# Substitutions in a minibinder against methylmalonyl-CoA mutase

The target is a bacterial methylmalonyl-CoA mutase.

Target sequence: MPDERKIRVLLSRDDWYHQRGYWVIASALKDAGFEVVLGGIQTPVDIVQTALEEDVDVVGYRIMDGAPKVLLPILFEEMEKRGGRDIPVVVGGIVPEKEETVLRELGVRDVFHPYSPLQEITERIRRIAMERRRSRSDSEDEKP

Starting binder sequence: PSKEAEKLLKEVKKQLKEAEKKLKLYEEGKLDYPPQKVGYVVKTAILAYEYAVKKLKPGDKEIAEELKKVKKSLFKVKDETMEEIKKQ

Co-folded model of the target and the binder:
Amino acid sequence: MPDERKIRVLLSRDDWYHQRGYWVIASALKDAGFEVVLGGIQTPVDIVQTALEEDVDVVGYRIMDGAPKVLLPILFEEMEKRGGRDIPVVVGGIVPEKEETVLRELGVRDVFHPYSPLQEITERIRRIAMERRRSRSDSEDEKP
Amino acid sequence: PSKEAEKLLKEVKKQLKEAEKKLKLYEEGKLDYPPQKVGYVVKTAILAYEYAVKKLKPGDKEIAEELKKVKKSLFKVKDETMEEIKKQ
Repeated sequence: MPDERKIRVLLSRDDWYHQRGYWVIASALKDAGFEVVLGGIQTPVDIVQTALEEDVDVVGYRIMDGAPKVLLPILFEEMEKRGGRDIPVVVGGIVPEKEETVLRELGVRDVFHPYSPLQEITERIRRIAMERRRSRSDSEDEKP
Repeated sequence: PSKEAEKLLKEVKKQLKEAEKKLKLYEEGKLDYPPQKVGYVVKTAILAYEYAVKKLKPGDKEIAEELKKVKKSLFKVKDETMEEIKKQ
């Protein structure tokens, strides 16, 4: 009786202007069999609210205009405050390679660059989501 | 003053500087995208400011005063950016 629910991904962004990549990623995830919650333009607090309400497996945050080093600490603090800190967060958009390490140290599970192939993105998100589902199942089984 | 509050103040000042720069470039016609993009840089600076204020401890009085000064500049940039958006 495995979990039959599709992997649910919240896909949100910080920018008003650069919409094309957001829709391309959303379409690729849908074609790969994900359930996509389209958050649109959201602040970190809104992202956490939606992620909890929709019971998502992964949060994807496309950052083009803002600063990931500003946005991600706020996101993770809100997750810790409200629950959902175990929901993996992946980041896309414009992220210089030297900043990628900082984001991973903050807790970001993956960073996708503009040239990442769509199939690679969907495959890595699936792996991350399934790892979380396995971890939650194992934790529940270990508690009597 | 706490190390965390000092780091956050520095980040707020950086984000404010970026917002001021983007608005100036937009006003000079050197950016070829709509003013709403400047608005999002301003929103990021506002979020950084609010987070820094939230993390203040009682001993961070000097940093709190610096944040009050930054707030004035931040709201000025916000108001000017909103005026540019309204011109659309």

However plausible, the structures and binding effects described here are computed predictions, not measurements.

## Design 1: T44→S

Problem. T44, in the binder's second helix, rests against target G66 and V70. Is T44→S predicted to let the binder engage the target more strongly?

Solution. No, less strongly. The model finds no reliable bound arrangement. Serine lacks threonine's methyl group, which may be needed for a close fit here. The start remains the parent sequence, meaning the best design so far, on which each new one is built and judged.

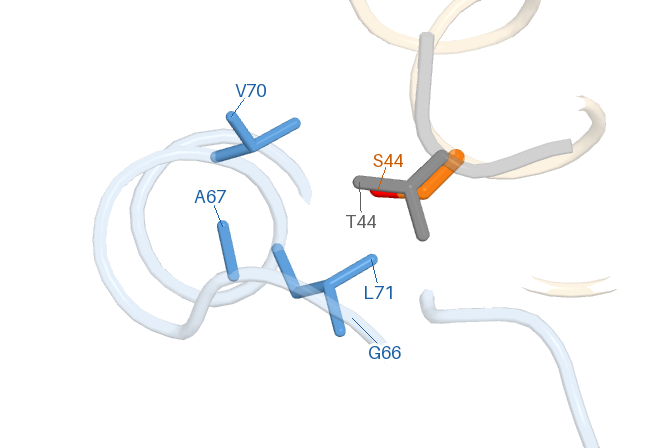
T44→S laid onto the parent's pose, with the old side chain gray, the new one orange, and target G66, A67, V70 and L71 blue. The close-ups each come from a single predicted structure, whose polar contacts are dashed; some don't hold up in repeat predictions, and the text doesn't count them.

## Design 2: E11→D

Problem. E11, in the binder's first helix, lies against target V70. Label the E11→D variant as a predicted gain, loss or neutral change in binding.

Solution. Loss. The variant cannot be placed on the target with confidence. Aspartate keeps the charge but is a carbon shorter, so reach probably matters. E11 stays.

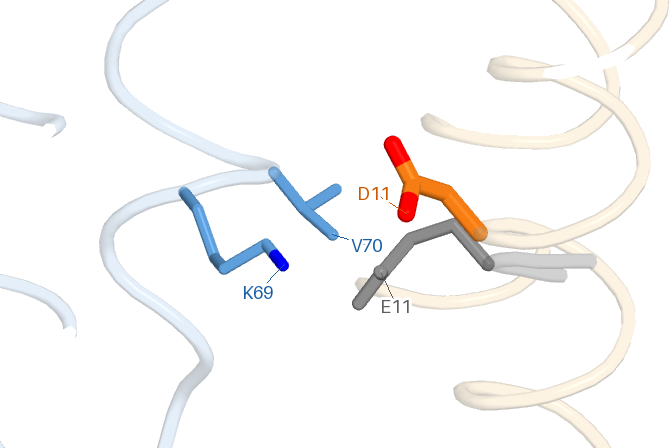
E11→D, shown with target K69 and V70.

## Design 3: Q36→W

Problem. Q36, early in the binder's second helix, touches W16 in a target loop. How does Q36→W look for predicted binding?

Solution. Poor; modelled binding deteriorates, and Q36 is kept. No dependable pose emerges. Aromatic rings can stack, but there may be too little room for another tryptophan beside this loop.

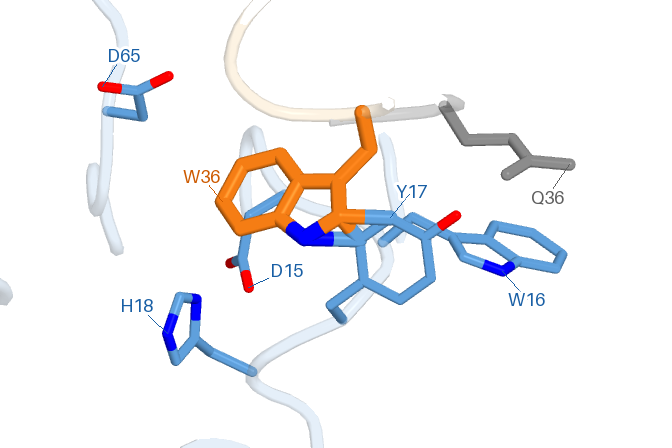
Q36→W, shown with target D15, W16, Y17, H18 and D65.

## Design 4: Y51→H

Problem. Y51, late in the binder's second helix, leans on I74 and E77 in a target helix. Compared with the parent sequence, does the Y51→H version have improved predicted binding?

Solution. Yes, predicted binding improves, and H51 is carried forward. Histidine retains the packing and adds a hydrogen bond to target E77, probably because its smaller ring puts a donor within reach of the carboxylate. The gain comes even though binder E4 now sits near the like-charged target E77 and binder T44 loses touch with target G66.

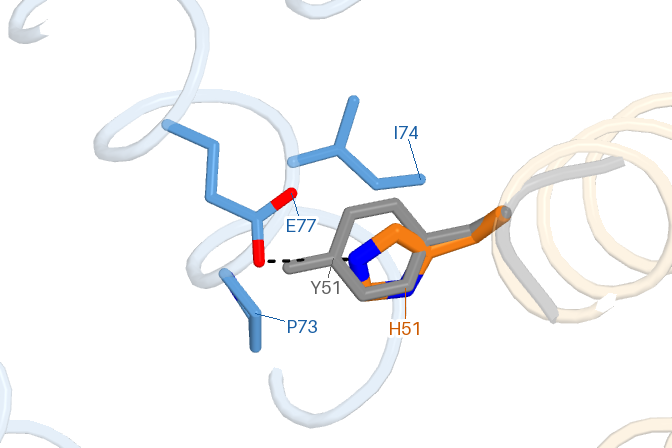
Y51→H, shown with target P73, I74 and E77.

## Design 5: L47→Y

Problem. L47, in the binder's second helix, only grazes target T43, P44, L71 and I74. Is L47→Y expected to let the binder engage the target more strongly?

Solution. No, far less strongly in the prediction, so L47 stays. The bound position becomes uncertain. Light contact need not mean spare room, and a long, rigid tyrosine may push the surfaces apart.

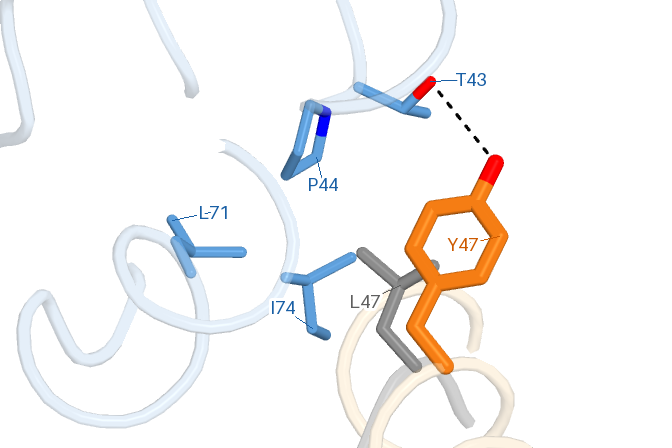
L47→Y, shown with target T43, P44, L71 and I74.

## Design 6: Y33→W

Problem. Y33, in the loop before the binder's second helix, sits against target Y17. Label the Y33→W variant as gain, loss or neutral for computed binding.

Solution. Loss, and a large one. No trustworthy complex is available to show why. Tryptophan is still aromatic, so the shape of tyrosine or its hydroxyl may be what suits this loop. The parent sequence keeps Y33.

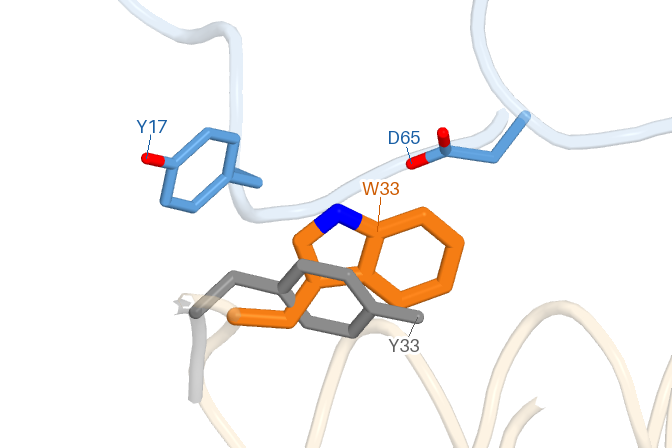
Y33→W laid onto the parent's pose, with target Y17 and D65.

## Design 7: K55→N

Problem. K55, at the end of the binder's second helix, forms a salt bridge with target E77. How does K55→N look for predicted binding?

Solution. Poor; binding is expected to weaken, and K55 remains. The model does not settle on a convincing pose. Asparagine can donate hydrogen bonds, but it is probably too short to reach the target glutamate from here.

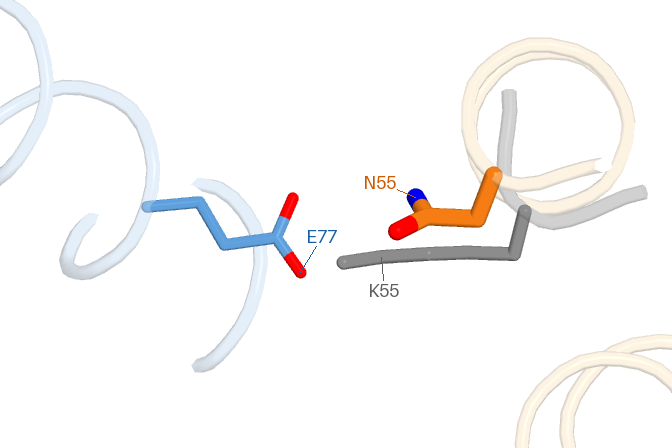
K55→N, shown with target E77.

## Design 8: K43→H

Problem. K43, midway along the binder's second helix, contacts the target's T43. Does the K43→H version improve on the modelled binding of the parent sequence?

Solution. No, modelled binding declines sharply, so K43 is retained. The new contacts cannot be read with confidence. A flexible lysine may follow the target surface in a way that a stiff ring cannot.

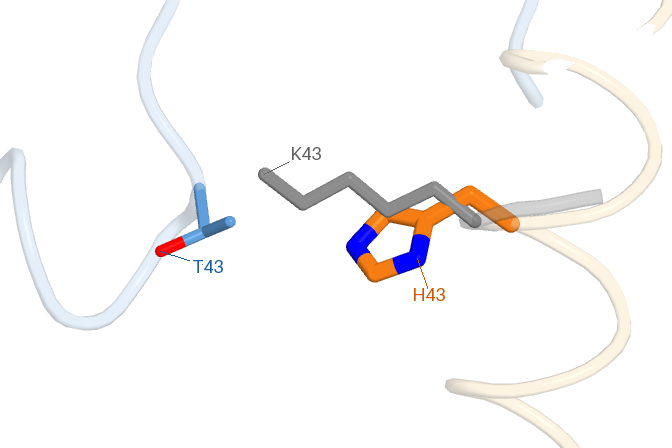
Binder K43→H, shown with target T43.

## Design 9: K14→E

Problem. K14, in the binder's first helix, makes no lasting target contact in the parent sequence, though it lies near target K69 in the starting design. Is K14→E predicted to let the binder engage the target more strongly?

Solution. Yes, more strongly, and E14 joins the parent sequence. It forms a salt bridge with target K69. Binder E11 also gains packing and a salt bridge with that lysine, while binder Y40 picks up contact with target D15. Replacing a like charge with an opposite one near K69 is the likely benefit.

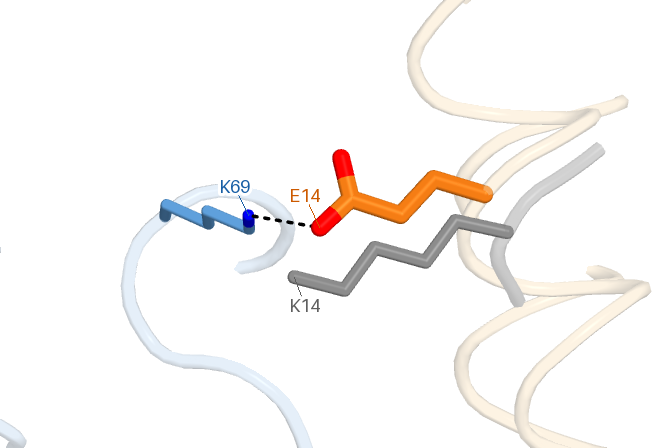
K14→E, shown with target K69.

## Design 10: E14→G

Problem. Binder E14 now pairs with target K69. Label the E14→G variant as gain, loss or neutral with respect to predicted binding.

Solution. Loss, so E14 stays. Glycine holds no consistent contact with the target. Elsewhere, binder Y40 gains contact with target I41, and binder T44 loses target G66, a contact that comes and goes between designs. The missing salt bridge is the simplest explanation, although glycine may also loosen the helix.

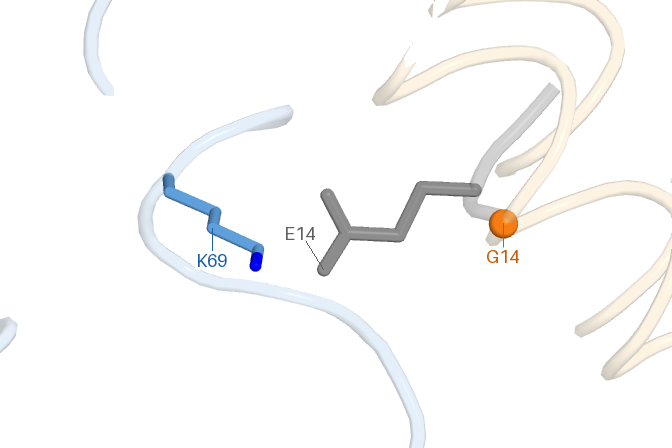
E14→G, shown with target K69.

## Design 11: E11→F

Problem. Binder E11 lies against target K69 and V70 and forms a salt bridge with the lysine. How does E11→F look for computed binding?

Solution. Very poor; computed binding deteriorates greatly, and E11 is kept. No credible docked structure results. Phenylalanine might seem a good partner for valine, but it removes the charge beside the lysine and may be too bulky.

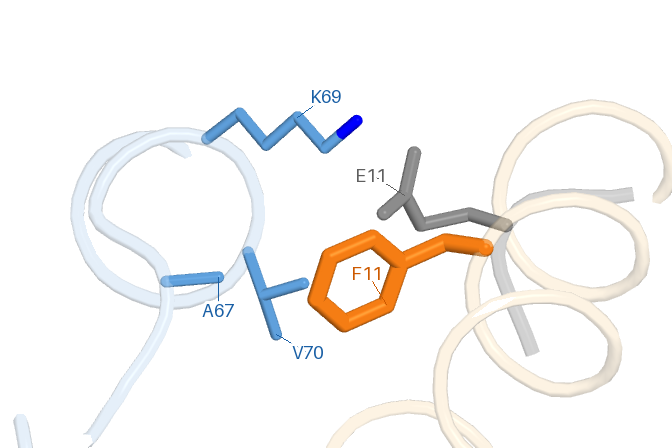
E11→F laid onto the parent's pose, with target A67, K69 and V70.

## Design 12: K37→F

Problem. K37, in the binder's second helix, hydrogen-bonds to target H18 and meets target D65 through packing and a salt bridge. Compared with the parent sequence, is the K37→F version predicted to bind better?

Solution. No, predicted binding declines steeply, and the substitution is dropped. The binder's placement is unreliable. A broad, nonpolar ring probably fits badly among these polar loop residues.

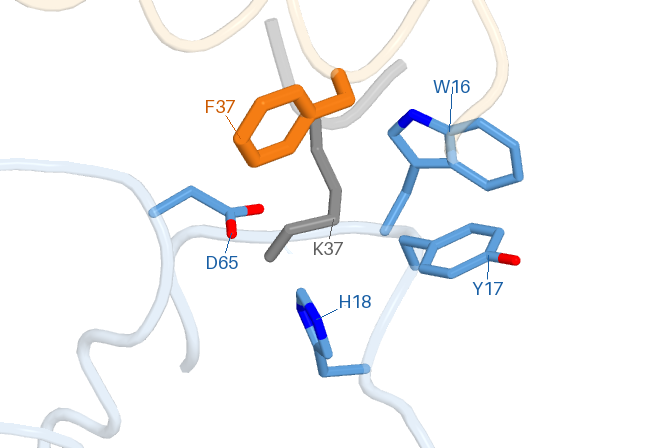
K37→F, shown with target W16, Y17, H18 and D65.

## Design 13: K37→T

Problem. Binder K37 still reaches target H18 and D65. Is K37→T expected to let the binder engage the target more strongly?

Solution. Yes, more strongly in the model, and T37 is adopted. Threonine nestles against target Y17 and D65, and binder Y33 gains contact with target H18. Lysine's salt bridge and hydrogen bond are gone, so neither appears essential. A compact side chain may let the surfaces settle together, which also points to bulk as the trouble with phenylalanine.

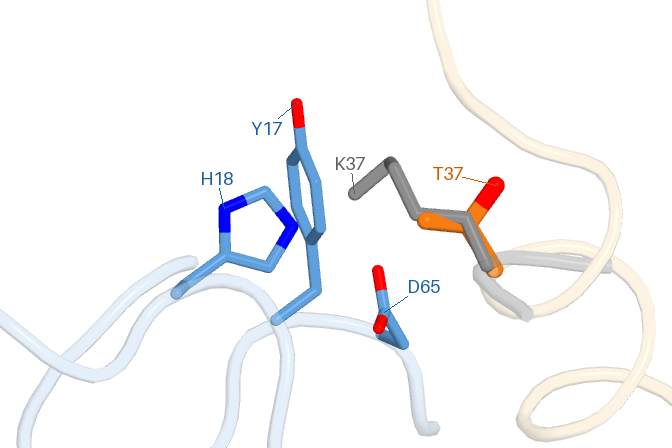
K37→T, shown with target Y17, H18 and D65.

## Design 14: Y40→N

Problem. Y40, in the binder's second helix, touches target D15, W16 and D65 and hydrogen-bonds to the backbone of W16. Label the Y40→N variant as gain, loss or neutral for modelled binding.

Solution. Gain, and N40 enters the parent sequence. Asparagine hydrogen-bonds to the backbone of target D14 and to target D65, against which it also rests. Its short amide seems to suit these polar loops better than a large ring, linking them through well-placed hydrogen bonds.

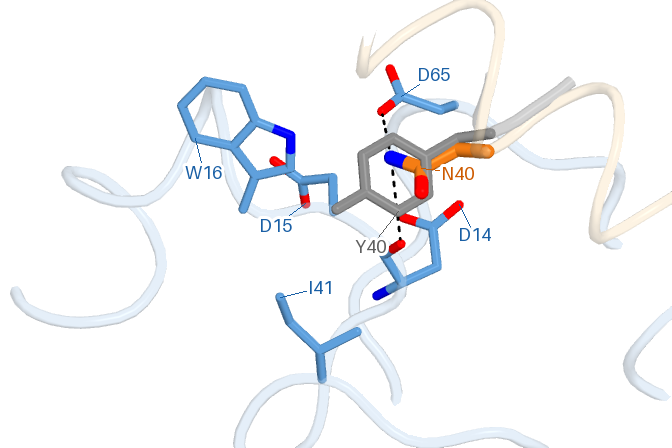
Y40→N, shown with target D14, D15, W16, I41 and D65.

## Design 15: T44→I

Problem. Binder T44 now fits against target G66, A67 and V70, where a loop leads into a helix. How does T44→I look for predicted binding?

Solution. Very poor; predicted binding falls a long way, and T44 stays. Isoleucine still touches target G66 and V70 but trades A67 for L71. That exchange alone hardly explains so large a loss. Since the smaller serine also fares worse, the site probably favors threonine's size, and perhaps its hydroxyl too.

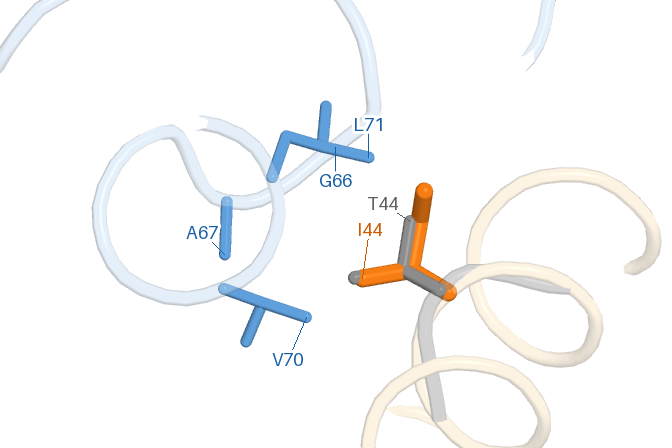
T44→I, shown with target G66, A67, V70 and L71.

## Design 16: K55→Y

Problem. Binder K55 maintains its salt bridge with target E77. Does the K55→Y version have better computed binding than the parent sequence?

Solution. No, computed binding is on a par, and the parent sequence keeps K55. Tyrosine lies against target E77 and hydrogen-bonds to it, apparently making up for the salt bridge. Alongside the asparagine result, this suggests that reaching the glutamate matters more than carrying a positive charge.

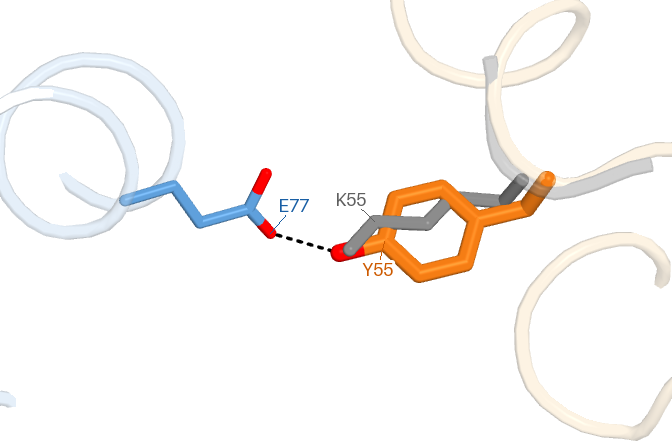
K55→Y, shown with target E77.

## Design 17: E11→Y

Problem. In the current parent sequence, binder E11 touches target K69 and V70 without a steady salt bridge. Is E11→Y predicted to let the binder engage the target more strongly?

Solution. No, far less strongly, and E11 remains. The model offers no secure pose. As with phenylalanine, an uncharged, bulky ring seems a poor replacement for a slender acidic chain, even with a hydroxyl added.

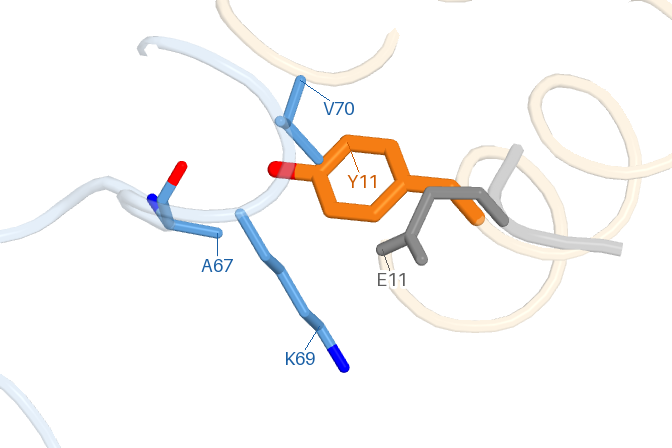
E11→Y laid onto the parent's pose, with target A67, K69 and V70.

## The resulting design and the target's preferences

Design 14 ranks highest, combining K14→E, K37→T, Y40→N and Y51→H. Its predicted binding is far better than that of the start, and its interface is modelled with confidence.

Final binder sequence: PSKEAEKLLKEVKEQLKEAEKKLKLYEEGKLDYPPQTVGNVVKTAILAYEHAVKKLKPGDKEIAEELKKVKKSLFKVKDETMEEIKKQ

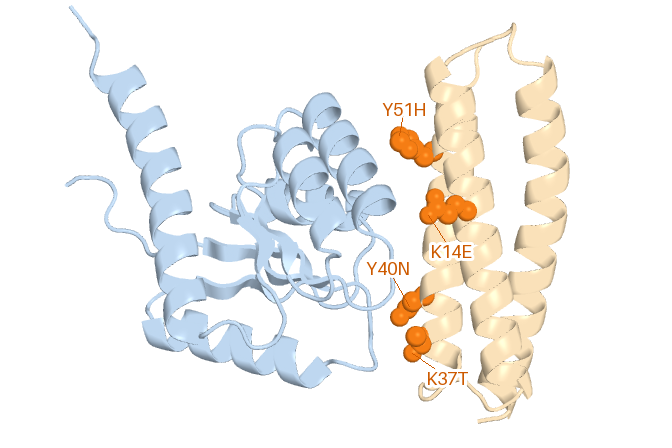
The whole final complex, with the target pale blue, the binder pale orange and the side chains that differ from the start as orange spheres.

At the target's loops, the predictions favor compact polar side chains at binder positions 37 and 40: threonine against target D65, and asparagine bonding to D65 and the target D14 backbone. Beside them, binder Y33, P34 and Q36 cover the target's ring-bearing stretch of W16, Y17 and H18.

In the middle, they favor threonine at binder position 44, against target G66, A67 and V70. Binder Q15 and A48 also touch V70, though neither is varied here. Target K69 is best served by glutamates at binder positions 11 and 14, the former packing against it and the latter forming a salt bridge.

Farther along the target helix, E77 is best matched by hydrogen-bond donors that can reach it. The predictions favor histidine at binder position 51, which also meets target I74, and accept lysine or tyrosine at 55.

The predictions argue most strongly against phenylalanine or tyrosine at binder position 11, tryptophan at 33, phenylalanine at 37, histidine at 43, isoleucine at 44 and tyrosine at 47. They also disfavor tryptophan at 36 and the shorter replacements tried at 11, 14, 44 and 55. Overall, they favor side chains of matching length and polarity over added bulk.